Fitting a nanobody to a mixed surface on HypA

A binder for this site has to satisfy oily and charged side chains that lie almost side by side. Leucines and a methionine share a helical surface with arginine, glutamate and asparagine, and the neighboring loops add acids and exposed backbone. Covering the greasy parts is useful only if the polar groups buried along with them find partners. The target is the hydrogenase maturation factor HypA from Alphaproteobacteria, and the binder is a 113-residue nanobody. Every structure and outcome here is a computed prediction, and none comes from an experiment.

Target sequence: MHEITITCALMRVVNEEVLRRGGGKVSEITMTIGGLQGIEPRVLESSFNLLAEDTNMAGALLKINRRPVRVFCRDCEDERVADHRFRCGSCQGSDVSVLPSQGMTVDEIVVCA

Starting nanobody: QVQLQESGGGLVQAGGSLRLSCAASGNIRATNNMGWYRQAPGKEREFVAAIFRLDATEYADSVKGRFTISRDNAKNTVYLQMNSLKPEDTAVYYCASLGYGYWGQGTQVTVSS

Computed backbone of the complex, before any changes:
Amino acid sequence: MHEITITCALMRVVNEEVLRRGGGKVSEITMTIGGLQGIEPRVLESSFNLLAEDTNMAGALLKINRRPVRVFCRDCEDERVADHRFRCGSCQGSDVSVLPSQGMTVDEIVVCA
Amino acid sequence: QVQLQESGGGLVQAGGSLRLSCAASGNIRATNNMGWYRQAPGKEREFVAAIFRLDATEYADSVKGRFTISRDNAKNTVYLQMNSLKPEDTAVYYCASLGYGYWGQGTQVTVSS
């Protein structure tokens, strides 16, 4: 269910941009998912391909990036990118607060003429 | 090419209900992803609801739980059931073929207090 929700949001954003352009077939989409979202990119790709069948997005390449997790590091007294263990990526300290992060964004859409 | 015609708008009291219809003709493949948008005076057009292939749906937060999008493929028609209407729902409602760039001409919905 989580992947379907993200897929519908993705398709709405893409369709709004294509509608603004007056239509077109989508050949490529680049998106970024939130760093704390627990969805596997392959599951998201499968959901997208299923819902995209017989649409203007059929066969489009879906490129998925994951947004870095950002923290406030008290040792550095600044915002830092966290490592995979949620420690400061600069000093490796664990005295950090996880900062709010955006969820999914659509970064680029390639529309064929 | 697809032609979209909205109907079902009108004047209704707050708390009331209306059902909008969007009849599609022409290339029915353009109707796999359909959406409803609305535009109030002095505001930008905004997303209301979408229906995707396999009847997956998405709603704007402001209408969740009150509005339901659906379709009848035999009639090539998409519906927007609007319940618990508020004065803030007053707008021209547009049907759109998502991804193919076609809009209907709109139907006025006016909700009186």

Residues are numbered sequentially along each chain, without an antibody numbering scheme. At the start, the binder's CDR2 loop meets the target around C8, M11, R12 and the stretch from L50 to E53. CDR1 reaches target D54, CDR3 lies by N15 and N56, and framework residues cover R12, E16 and L19. Each design is made from the parent sequence, meaning the best one so far, and is compared with it.

The first design, F52Y in CDR2, ranks about level with the start. The phenylalanine rests against target C8, M11 and R12, while tyrosine keeps C8 and M11 and lets go of R12. The added hydroxyl is tolerated without an evident gain, so the parent sequence stays.

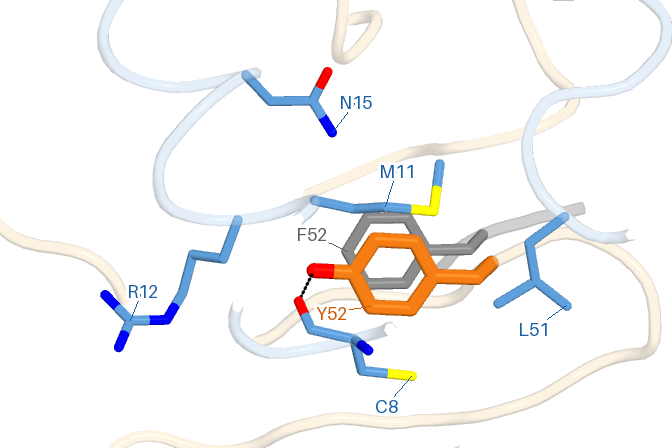
F52Y, with the old side chain in gray, the new one in orange, and target residues C8, M11, R12, N15 and L51 in blue. Each close-up shows one of several predicted models, with close polar atoms joined by dashes; a bond that most other predictions lack is treated as absent in the text.

N33R, in CDR1, ranks far lower. The asparagine only grazes target M11, N15 and T55, and with arginine there the complex can no longer be placed reliably. A long, charged side chain probably has too little room here.

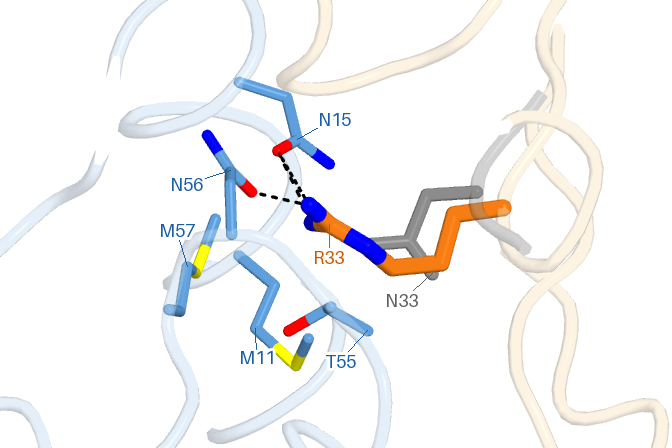
N33R near target M11, N15 and T55.

Back in CDR2, F52N also falls far down the ranking and yields no trustworthy binding geometry. A small amide is a poor substitute for a ring lying across target C8, M11 and R12, which suggests that this patch needs a broad nonpolar cover.

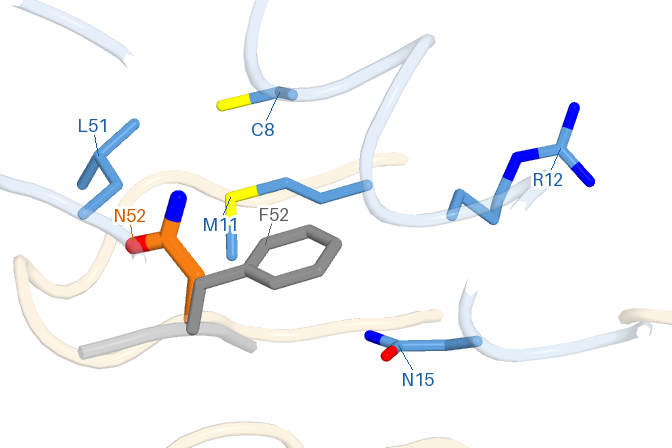
F52N beside target C8, M11 and R12.

N33S ranks higher and becomes the parent sequence. Serine brushes the same target residues as asparagine, M11, N15 and T55, so no new contact accounts for the gain. Taken with the arginine result, it suggests that a small side chain lets the surrounding surfaces settle more easily.

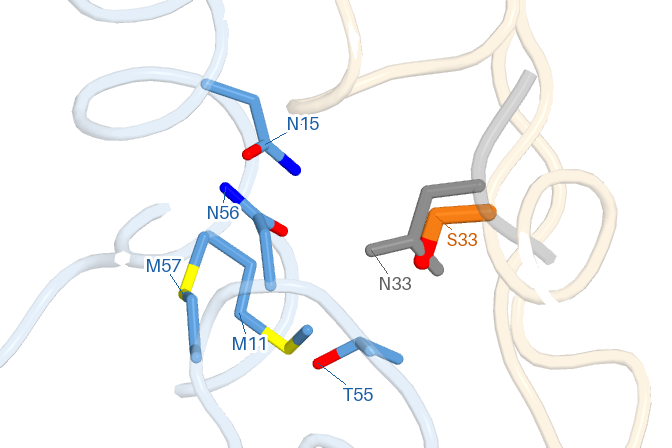
N33S with target M11, N15 and T55.

G99A, in CDR3, leaves the ranking about where it was. Glycine's backbone hydrogen bonds to target G24 and N56 give way to simple contact between alanine and N56, and binder Y100 loses its hold on N56. Meanwhile, binder S33 and Y37 gain hydrogen bonds to target N15 and E16. The exchange seems to even out, and glycine stays.

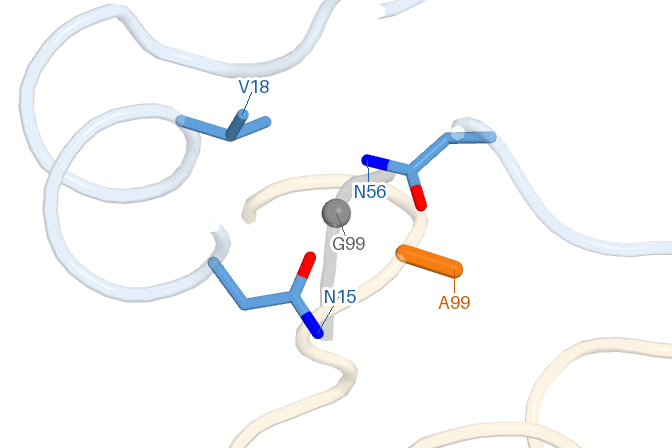
G99A among target N15, V18 and N56.

With G101N, further along CDR3, the ranking again hardly moves. Glycine skims target L19, G22 and G23, whereas asparagine leans on G22. There is evidently room for a side chain, but touching this loop brings no clear benefit and the change is not kept.

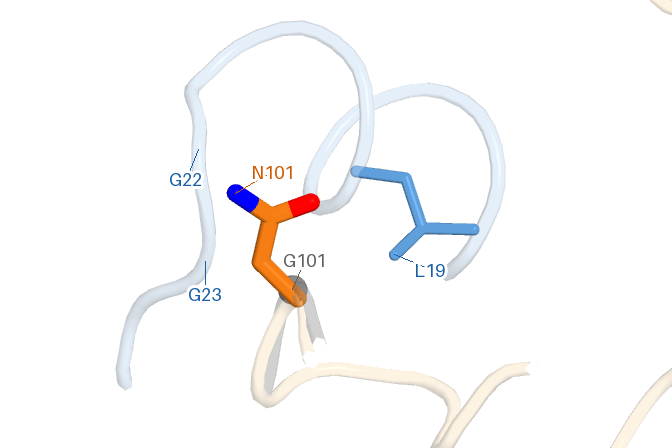
G101N near target L19, G22 and G23.

F52W ranks lower. The larger ring retains target C8, M11 and R12 and reaches M57 too, but the hydrogen bonds around it rearrange. Binder G99 loses its bond to target G24 and gains one to N15, and binder Y100 loses its bond to the N56 backbone. Tryptophan may buy its extra contact by nudging the other loops out of place.

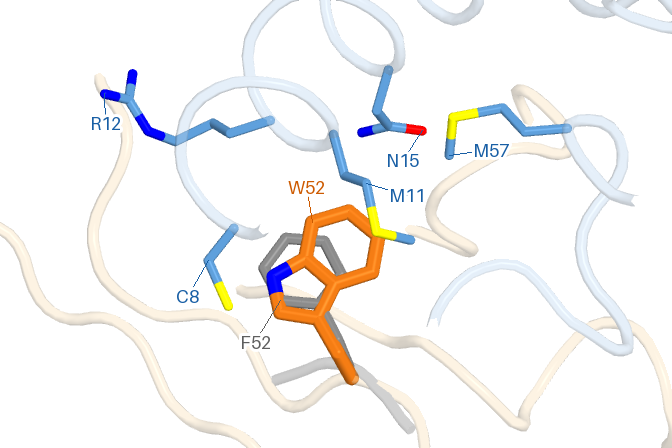
F52W against target C8, M11, R12 and M57.

The CDR3 pair L98I/G101S ranks far lower, with no dependable model of the complex. In the parent sequence, L98 lies against target N15 and G101 sits lightly by L19, G22 and G23. Isoleucine branches closer to the backbone and serine is less flexible than glycine, so either could disturb the loop, and their effects cannot be separated.

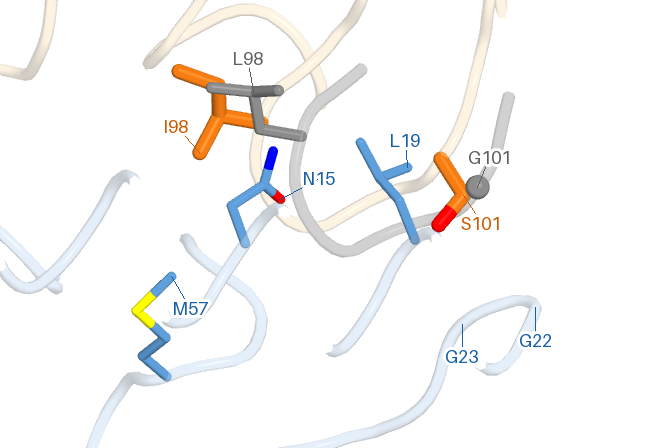
L98I/G101S near target N15, L19, G22 and G23.

L54Q/G99F comes out lower than the parent sequence. In CDR2, glutamine moves to target L51 from L50, where the leucine lay. The new phenylalanine spreads over target M11, N15, T55 and M57, but glycine's backbone bonds disappear and binder F52 loses M11. The rings may compete for that methionine, though losing the leucine could matter as much.

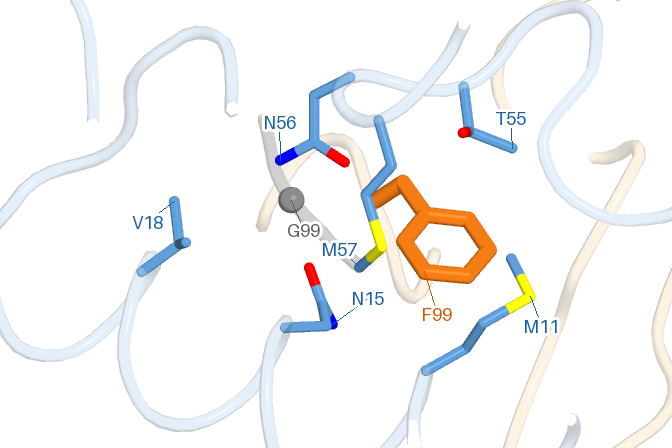
The G99F change of this pair, with target M11, N15, T55 and M57.

A lower ranking also follows E58D/G99Y. The shorter acid in CDR2 preserves the salt bridge to target R12 but gives up glutamate's close packing with C8 and R12. Tyrosine lies along target D54, T55 and N56, at the expense of glycine's backbone bonds and binder Y100's contact with N56. Both designs with a ring at 99 fare poorly, but each carries a second change that could be responsible.

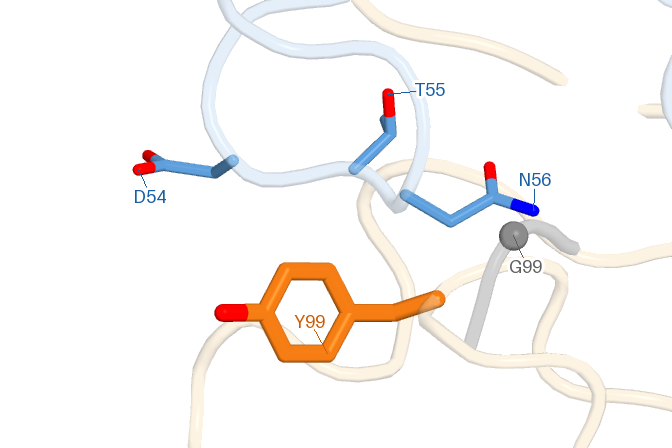
G99Y by target D54, T55 and N56, with the old binder laid onto the new pose.

F52L/Y100K ranks much lower and leaves the binding mode uncertain. It removes the ring covering target C8, M11 and R12, along with the CDR3 tyrosine that lies against target N56 and bonds to its backbone. Leucine offers less flat surface and lysine adds a flexible charge, so either replacement could be at fault.

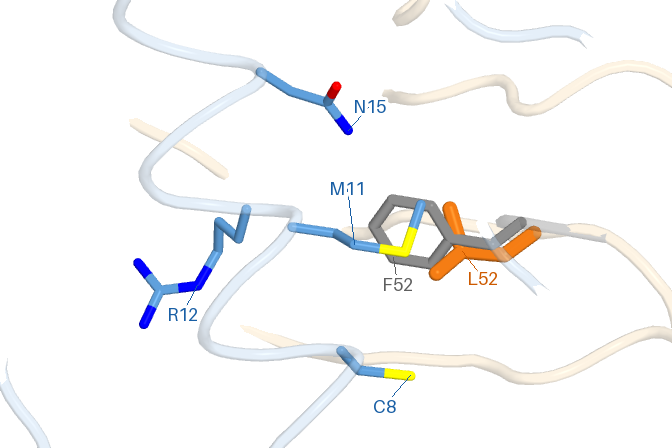
The F52L change of this pair, beside target C8, M11 and R12.

R53M, in CDR2, drops far lower, and no convincing complex emerges. The binder's arginine does several jobs: it forms a salt bridge with target E53, donates a hydrogen bond to the L50 backbone and lies against L51. Methionine offers a long nonpolar chain but can do neither polar job.

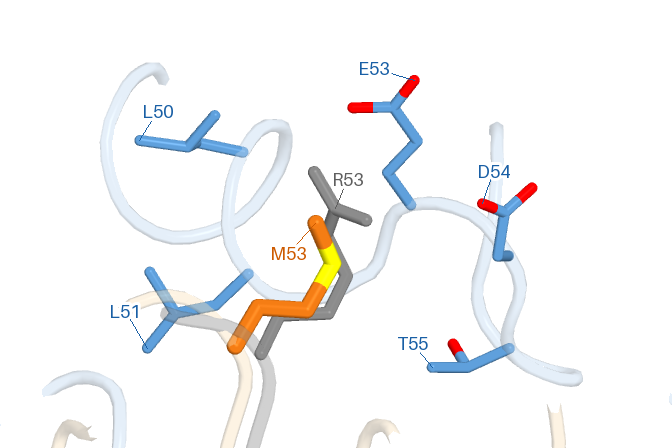
R53M near target L50, L51 and E53.

R53V likewise ranks far lower, again without a reliable placement. Valine lacks both the reach and the charge to engage target E53 and the L50 backbone. Since long and short nonpolar replacements both fail, arginine's charged tip is probably what this spot needs.

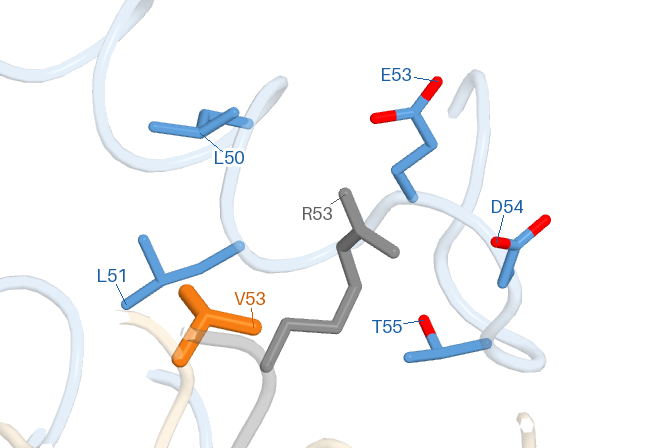
R53V with target L50, L51 and E53.

The combination N32G/L98E ranks lower. Glycine in CDR1 forfeits asparagine's hydrogen bond to the target D54 backbone and makes no lasting contact. Glutamate keeps leucine's contact with target N15 and adds a hydrogen bond to it, as does binder S33, while binder Y100 loses its bond to target N56. The new bonds apparently do not cover the losses, though neither change is tested alone.

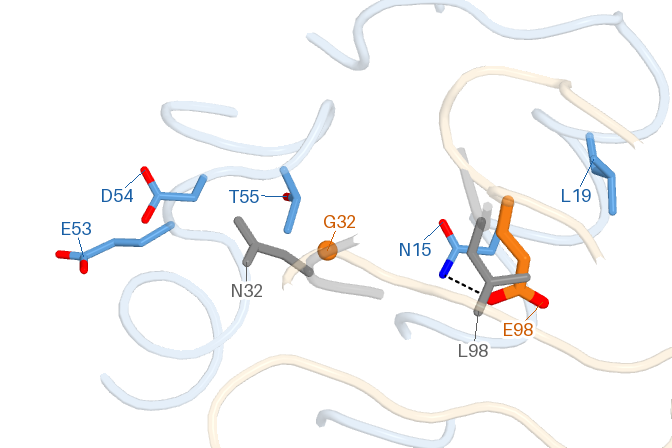
N32G/L98E near target N15, L19 and D54.

L54F ranks lower as well. Phenylalanine touches target L50 just as leucine does, but over in CDR3, binder Y100 loses contact with target N56. A bulkier residue at this edge may tilt the binder enough to be felt in another loop.

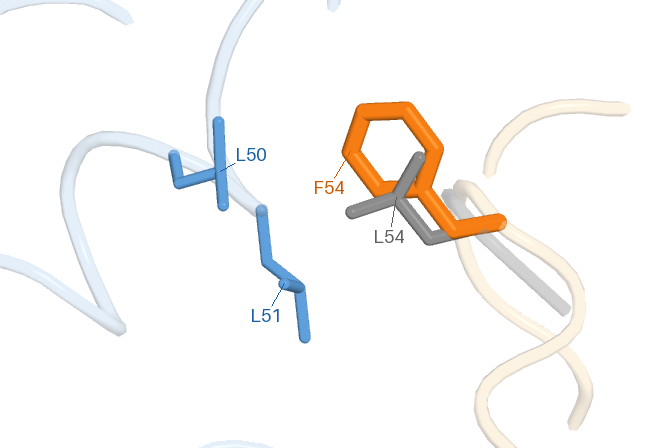
L54F beside target L50 and L51.

Going larger with L54W sends the ranking far lower, and the model finds no secure way to seat the binder. The decline from leucine through phenylalanine to tryptophan suggests that the space beside target L50 suits a moderately sized aliphatic group.

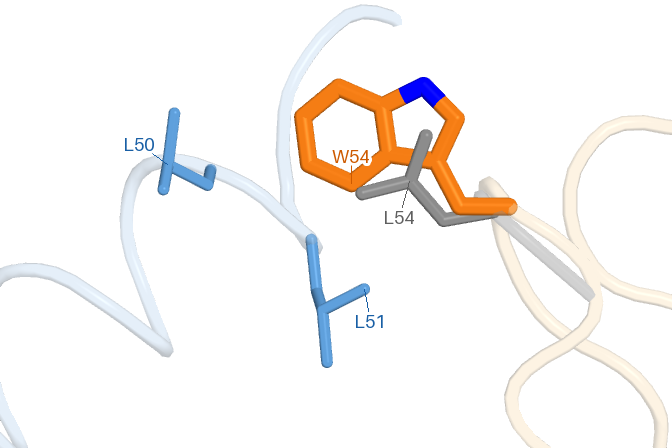
L54W next to target L50 and L51.

F52Y/A56I ranks higher and is carried forward as the parent sequence. The CDR2 alanine hardly reaches target I4, C8 and L51, whereas isoleucine sits against I4 and L51, a natural nonpolar match. Tyrosine again holds C8 and M11. Elsewhere, binder R29 meets target D54, A96 meets L19 and Y37 bonds to E16, while binder N32, G99 and Y100 lose hydrogen bonds to the target backbone. The gain belongs to the pair.

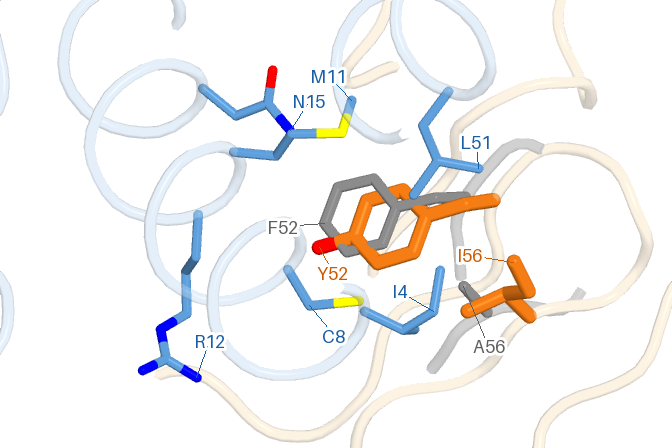
F52Y/A56I with target I4, C8, M11 and L51.

Y52F, which restores phenylalanine while keeping binder I56, ranks lower, so tyrosine stays. Both rings touch target C8 and M11, and the contacts do not explain the difference. The comparison does show that tyrosine contributes in this setting, although it made little difference in the starting nanobody. The value of a change can depend on the rest of the sequence.

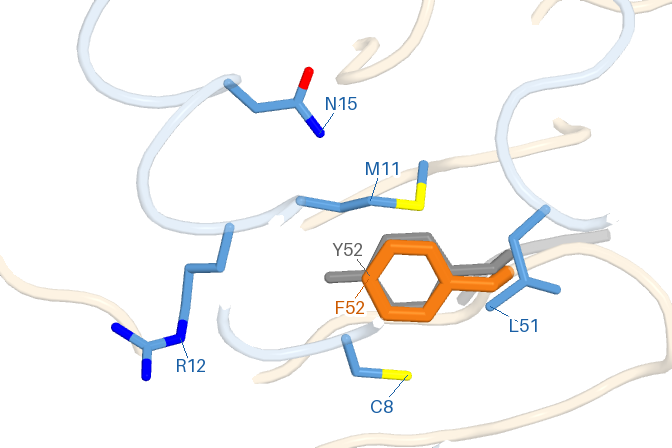
Y52F against target C8 and M11.

G101H ranks higher and is kept. Where glycine only hovers near the end of the target helix and the adjoining loops, histidine hydrogen bonds to target N15 and nestles against N15, V18 and L19. Binder Y52 also picks up target L51. A ring with polar nitrogens seems well suited to an amide flanked by oily side chains, a patch that asparagine at 101 did not engage in an earlier parent sequence.

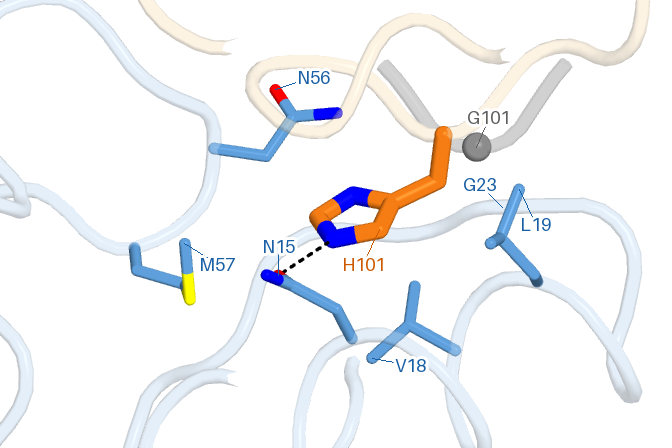
G101H with target N15, V18 and L19.

That design, N33S/F52Y/A56I/G101H relative to the start, is the best overall. It ranks far higher than the starting nanobody, although its predicted interface is only moderately confident.

Final nanobody: QVQLQESGGGLVQAGGSLRLSCAASGNIRATNSMGWYRQAPGKEREFVAAIYRLDITEYADSVKGRFTISRDNAKNTVYLQMNSLKPEDTAVYYCASLGYHYWGQGTQVTVSS

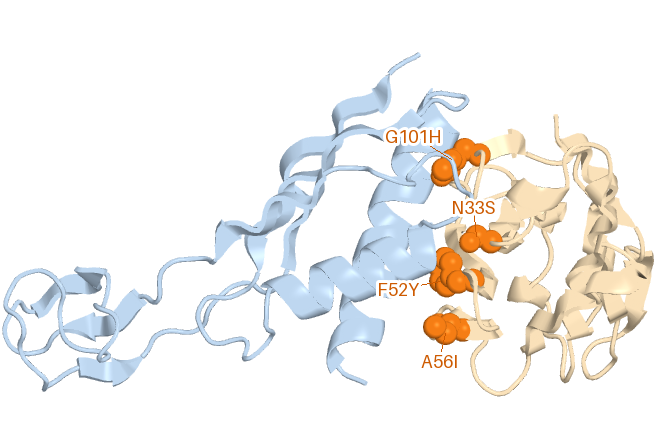
The final complex, with the target in pale blue, the binder in pale orange and the side chains that differ from the start as orange spheres.

The predictions favor a binder anchored by CDR2. Position 52 wants a six-membered aromatic ring over target C8 and M11, with tyrosine preferred once isoleucine at 56 reaches target I4. Position 53 wants arginine for target E53 and the L50 backbone, and 54 does best with leucine against target L50. In the other loops, the predictions favor a small serine at 33 and a histidine at 101 that serves both target N15 and the nonpolar V18 and L19. Position 99 does well with glycine and tolerates alanine.

Other binder residues support the modelled interface, though none is tested alone. E58 and R29 form salt bridges with target R12 and D54, L98 and Y100 lie against N15 and N56, and framework F47, Y37 and W103 cover R12, E16 and L19.

The predictions disfavor a nonpolar residue at binder position 53, arginine at 33, asparagine or tryptophan at 52, and aromatic bulk at 54, with more tentative evidence against rings at 99. On this surface, extra contact appears to help only when the side chain matches the local mix of polar and oily groups and fits the space available.